# Designing a minibinder for HypA, round by round

The target is the bacterial hydrogenase maturation factor HypA.

Target sequence: MHEWALAEAVVKSAIDMAQKKNLSQIKLLFLRVGEVQQIDMEVFNYAIKELSKGTILENSEIKYEIFPAKLVCNNCGNIWSYMESFQGLTDEEKEAIHFIPETIHVYMKCPKCKSADFEIKEGRGVFIEDIK

Starting minibinder, 68 residues: NPKRILMKMIKKFERLLKALRRFMEEFRKKKGDGEDKKLDEEIAEAFMEEAEEMAEEILRMLRLMAKQ

Backbone model:
């Protein structure tokens, strides 16, 4: 489950950033969420609130945006949209990728050269864009 | 509402178990050796690790609710 583990990492990082900026309180937390993460924002927000109690992040408002995922072929160098390949999969294949992103290598191929030797170039992780 | 959050986590866990069962069924149908079998074993391990993590997060929620 990604929501609690990611929330712990976000809370720790936000506090570290606030200390470096000499902030006594964090009012707004701006996040970028990778498209591949597919986290439940309600569960994620709940986890952040619980972990923020007693810290300078307590009672902060959380804003986020999803950033797109891109794949890069190691064989031919092609770069393409994760969602372009993902939309063409069966519901069962999408479900497997949702829980275990590494299954993209089972179900997807480079659209140009048909190689299965590709990587996620971007679109993983949760990043703090800014704190205020 | 912690009950609503717990129910979402339980439903997600049930979805994971369903996805794992389907993957293991496909794994059993494959015969032979080499890269495909090794990759399938790695993915099965990843499913089991995800299930363990989800179970631990559900227990965390149950502990939080039990304190109230």
């Amino acid at each position: 489950m990604h929501e609690w583990a990611l929330a712990e990492a976000v809370v720790k990082s936000a506090i570290d950033m606030a200390q470096k900026k000499n902030l006594s309180q964090i009012k707004l937390l701006f996040l970028r969420v990778g498209e591949v993460q597919q986290i439940d924002m309600e569960v994620f927000n709940y986890a952040i609130k619980e972990l923020s109690k007693g810290t300078i992040l307590e009672n902060s408002e959380i804003k986020y945006e999803i950033f797109p995922a891109k794949l890069v072929c190691n064989n031919c160098g092609n770069i393409w949209s994760y969602m372009e390949s993902f939309q063409g999969l069966t519901d069962e294949e999408k479900e497997a990728i949702h829980f275990i992103p590494e299954t993209i290598h089972v179900y997807m191929k480079c659209p140009k050269c048909k190689s299965a030797d590709f990587e996620i170039k971007e679109g993983r992780g949760v990043f703090i864009e800014d704190i205020k | 509402n912690p009950k609503r959050i717990l129910m979402k986590m339980i439903k997600k866990f049930e979805r994971l178990l369903k996805a794992l069962r389907r993957f293991m069924e496909e794994f059993r149908k494959k015969k032979g050796d080499g890269e495909d079998k090794k990759l399938d074993e790695e993915i099965a391990e990843a499913f089991m690790e995800e299930a363990e993590e989800m179970a631990e997060e559900i227990l965390r929620m149950l502990r939080l609710m039990a304190k109230q």

Nothing here is measured in a lab: the structures and the effect of each replacement are all computed predictions.

## Round 1: I43→H

I43, on the binder's second helix, rests against target T103. With histidine there, predicted affinity is about the same, so the starting design remains the parent sequence. H43 touches target E102 and T103, and binder A19 picks up target F99, but the added contacts bring no clear benefit.

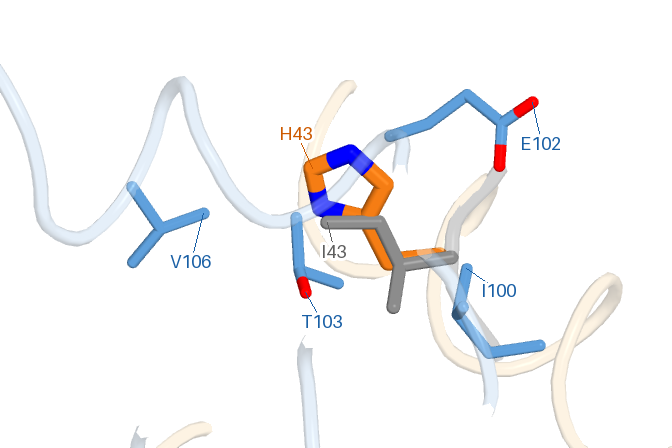
I43→H with target I100, E102, T103 and V106, showing the old side chain in gray, the new one in orange and target residues in blue. These views use one predicted model apiece and draw its polar contacts as dashes; the text counts only contacts that most of the models share.

## Round 2: M9→Y and L64→V

M9, on the binder's first helix, contacts target V43, while L64, on the second, lies against target W4. The pair is predicted to bind far worse and is dropped. The binder can no longer be placed reliably on HypA. A rigid tyrosine may not fit where flexible methionine does, though this round alone cannot separate the replacements.

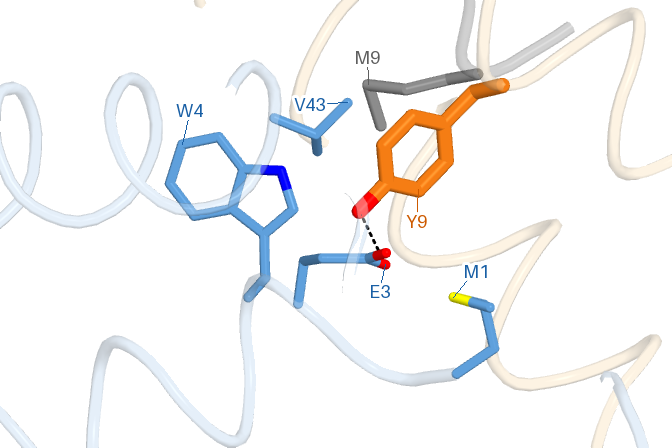
M9→Y beside target M1, E3, W4 and V43.

## Round 3: F47→L

The ring of binder F47 covers target A96 and I100. Leucine lowers predicted affinity, and the parent sequence keeps F47. L47 still meets I100 but loses A96, suggesting that it covers too little of this hydrophobic patch.

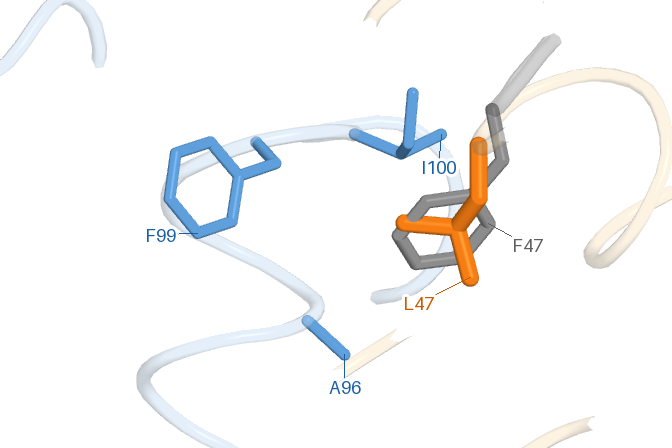
F47→L with target A96, F99 and I100.

## Round 4: K12→E and M54→Q

Binder K12 and M54 both touch target M1 and F99, and K12 also forms a salt bridge with target E3. Predicted affinity falls sharply, and neither replacement is kept. There is no dependable bound structure to inspect. Glutamate could be repelled by target E3 and D40, but its effect is not isolated here.

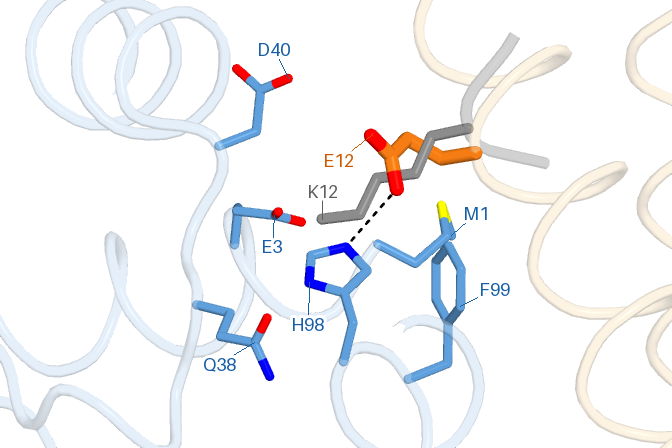
K12→E among target M1, E3, Q38, D40, H98 and F99.

## Round 5: K12→G and A19→S

Binder K12 pairs with target E3 and lies along M1 and F99, while binder A19 only grazes target E95 and F99. This variant is predicted to bind better and becomes the parent sequence.

S19 now sits against F99, whereas G12 loses the salt bridge and hardly reaches the target. Perhaps fitting a long, charged lysine here costs more than its salt bridge returns, but either replacement could be behind the gain.

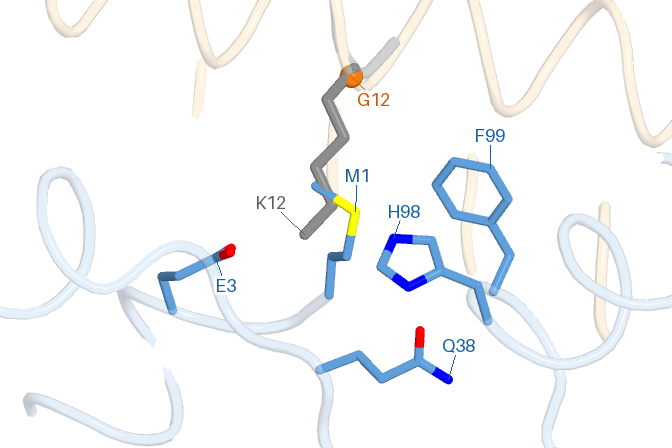
K12→G with target M1, E3, Q38, H98 and F99.

## Round 6: K67→R

K67, near the binder's C-terminus, has no lasting contact with HypA. Arginine leaves predicted affinity essentially unchanged and is not adopted. It finds no steady partner either, which probably explains why the choice matters so little.

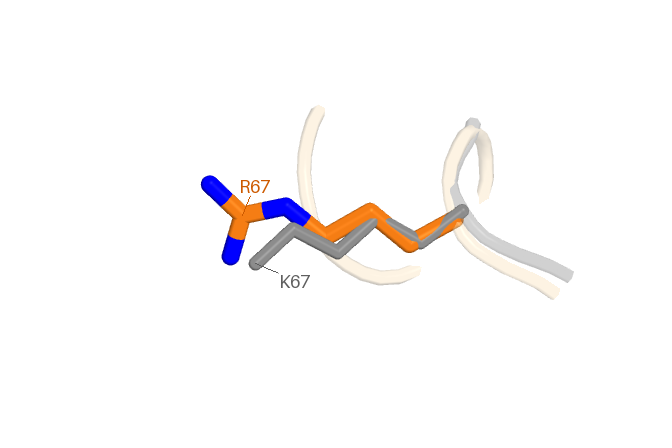
K67→R, with no target residue near enough to draw.

## Round 7: R4→M and F47→M

Binder R4 makes a salt bridge with target E42, and binder F47 sits on target A96 and I100. The result is predicted to bind worse, so the parent sequence stands.

M47 retains both neighbors, but M4 has no consistent contact. Binder S19 and R22 also let go of target F99 and E92, respectively. Losing the salt bridge, the aromatic ring or both could account for the decline.

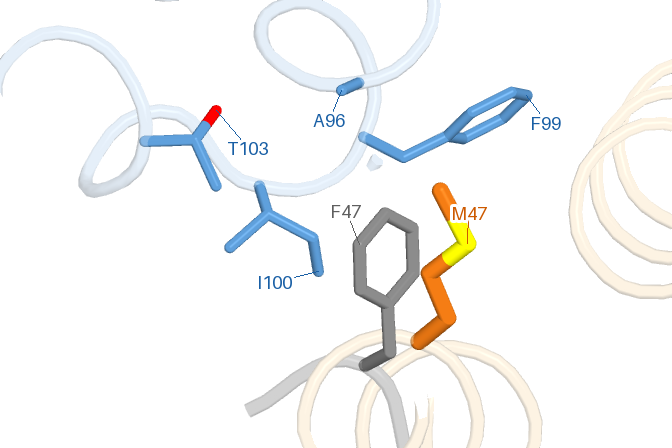
F47→M beside target A96, F99, I100 and T103.

## Round 8: L64→V

Binder L64, which leans on target W4, is now replaced alone. Predicted affinity holds level, and leucine stays. V64 touches target E50 instead of W4, and binder S19 loses target F99. This tolerance points toward M9→Y as the main problem in round 2, although the parent sequence has since changed.

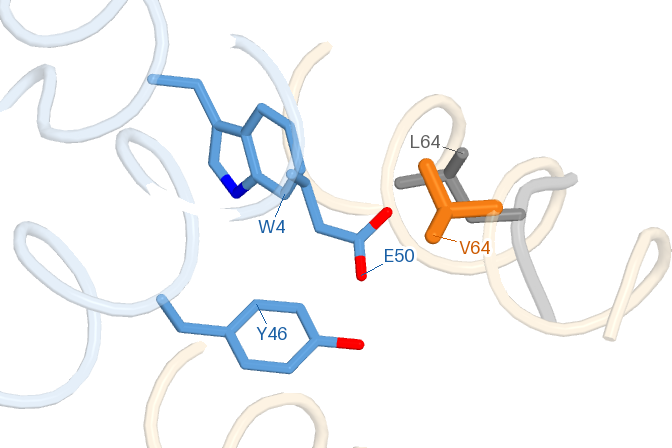
L64→V with target W4, Y46 and E50.

## Round 9: G12→N

Lacking a side chain, binder G12 just brushes target M1 and F99. Predicted affinity is higher with asparagine, which joins the parent sequence.

N12 nestles against target M1 and hydrogen-bonds to target D40. A compact, neutral amide seems to suit this spot, filling space and offering a donor without burying a charge. The gain comes even though binder S19 loses its contact with F99.

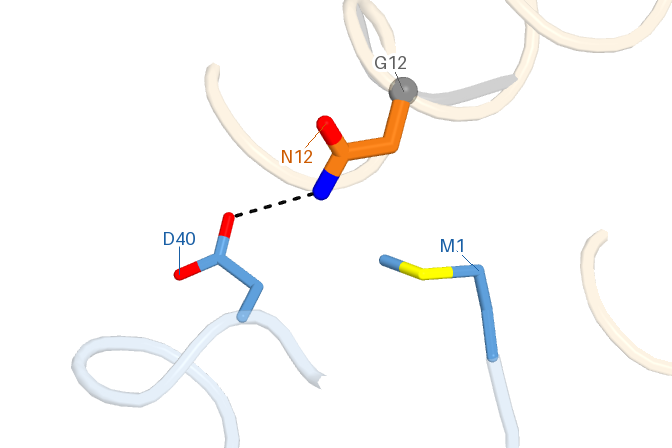
G12→N next to target M1 and D40.

## Round 10: E50→Y and E53→T

Binder E50 hydrogen-bonds to target H2 and the backbone of M1, and touches I100. Binder E53 also contacts and hydrogen-bonds to H2. Together, the replacements are predicted to bind worse and are discarded.

Y50 lies against target M1, F99 and I100, and T53 still touches H2, but the hydrogen bonds are gone and binder M54 loses F99. The new packing apparently cannot make up for the polar grip on HypA's N-terminus.

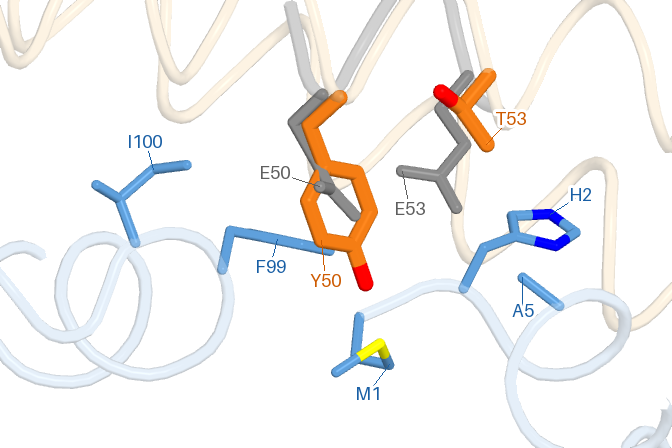
E50→Y and E53→T with target M1, H2, A5, F99 and I100.

## Round 11: R60→K

In the current parent sequence, R60 lies against target W4. The lysine version is predicted to bind about as well and is not carried forward. K60 preserves the contact, probably because either long side chain can rest along the tryptophan ring.

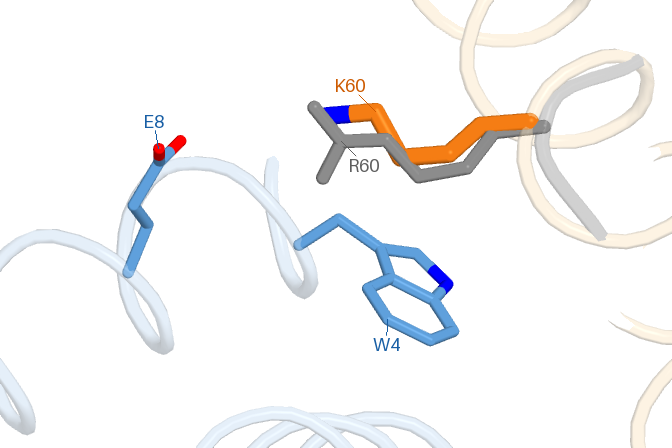
R60→K near target W4 and E8.

## Round 12: E53→P

E53 sits within the binder's second helix, touching and hydrogen-bonding to target H2. With proline, predicted affinity is far lower, so glutamate remains.

P53 touches H2 without the hydrogen bond, and binder F47 loses target A96. Proline lacks the backbone NH that a helix relies on, so it probably distorts this stretch and shifts nearby contacts.

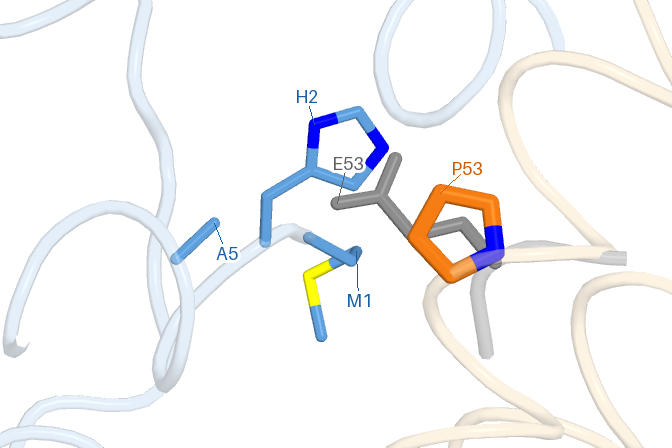
E53→P with target M1, H2 and A5.

## Round 13: D40→Y

The binder's own D40, early in its second helix, makes only glancing contact with target V106. Tyrosine is predicted to bind better and enters the parent sequence.

Y40 settles onto V106, whose nonpolar side chain likely suits an aromatic ring better than a carboxylate. Binder E26 also gains target Y107, and binder L64 gains target E50, so some of the benefit may arise elsewhere.

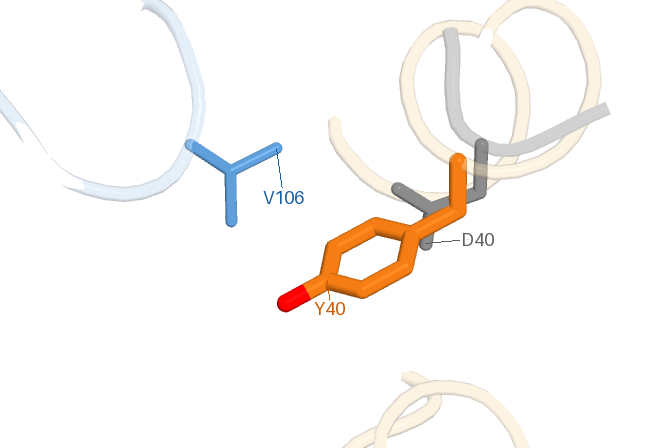
Binder D40→Y alongside target V106.

## Round 14: K8→R and M54→Q

Binder K8 forms salt bridges with target D40 and E42 and touches V43, while binder M54 contacts target M1 and F99. Predicted affinity shows no clear change, and the parent sequence is retained.

R8 keeps both salt bridges but loses V43, and Q54 only skims M1 and F99. Unless the replacements offset each other, M54's packing looks dispensable, which makes K12→E the likelier cause of the drop in round 4.

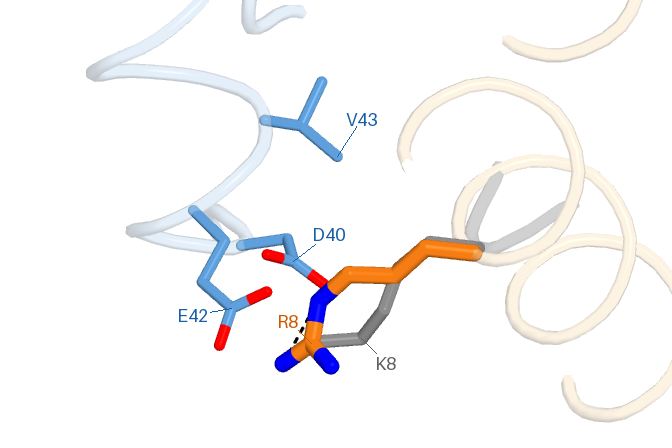
K8→R with target D40, E42 and V43.

## Round 15: E57→D

Binder E57 touches target H2 and W4 and hydrogen-bonds to the backbone of E3, W4 and A5, despite lying near E3's negative charge. Aspartate is predicted to bind about equally well and is not kept.

D57 stays on W4 and near E3 but loses the hydrogen bonds, and binder L64 slips off target E50. The contacts do not explain why this costs so little.

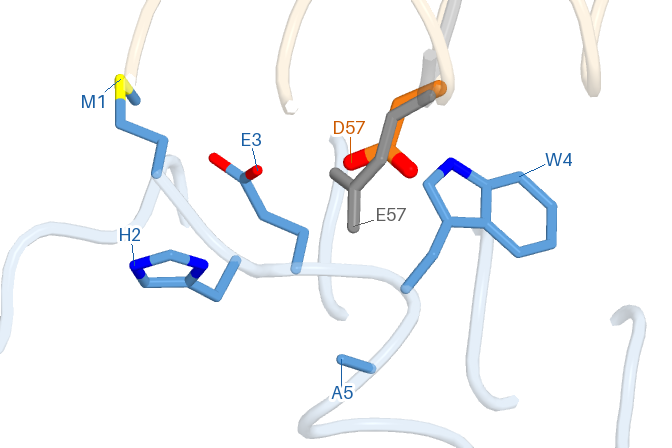
E57→D beside target M1, H2, E3, W4 and A5.

## Round 16: E53→G and E57→D

Binder E53 hydrogen-bonds to target H2, and binder E57 to the target backbone just beyond it. Predicted affinity is again similar, leaving the parent sequence in place.

G53 scarcely reaches H2, D57 behaves as before, and binder L64 again loses target E50. E53's hydrogen bond thus appears optional, supporting helix distortion as the explanation for round 12.

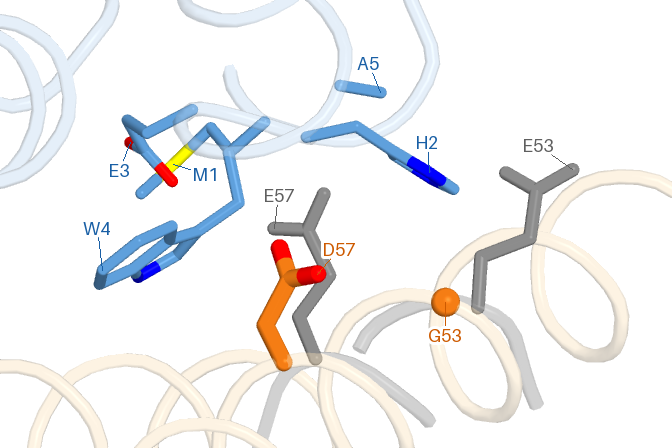
E53→G and E57→D with target M1, H2, E3, W4 and A5.

## The final design

The best design is the one from round 13. It carries K12→N (by way of glycine), A19→S and D40→Y, and is predicted to bind far better than the start, with a confidently modelled interface.

Final sequence: NPKRILMKMIKNFERLLKSLRRFMEEFRKKKGDGEDKKLYEEIAEAFMEEAEEMAEEILRMLRLMAKQ

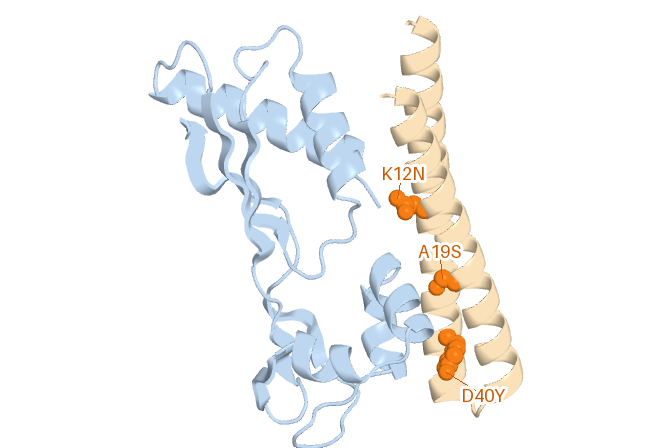
The whole final complex, with the target in pale blue, the binder in pale orange and side chains that differ from the start as orange spheres.

## What HypA wants from a binder

On the binder's first helix, the predictions favor positive side chains facing the target's acids: R4 toward target E42, and lysine or arginine at 8 toward target D40 and E42. Position 12 does best with neutral asparagine, which reaches target M1 and D40. Methionine at 9 is the safer choice against target V43. Binder I5, R15 and L16 also line the interface but are untested, and S19 is never tried alone.

On the second helix, the predictions favor aromatic rings over nonpolar patches: Y40 on target V106, and F47 on target A96 and I100. They also favor keeping hydrogen bonds to the target's N-terminus, probably through binder E50 above all, since those from E53 and E57 can go at little cost. Binder positions 43, 54, 60, 64 and 67 appear to tolerate the replacements tried, without a predicted gain.

The clearest things to avoid in the binder are proline at 53 and leucine at 47. On the less direct evidence of paired replacements, the predictions also disfavor a bulky ring at 9, a negative charge at 12, methionines at both 4 and 47, and trading the glutamates at 50 and 53 for tyrosine and threonine.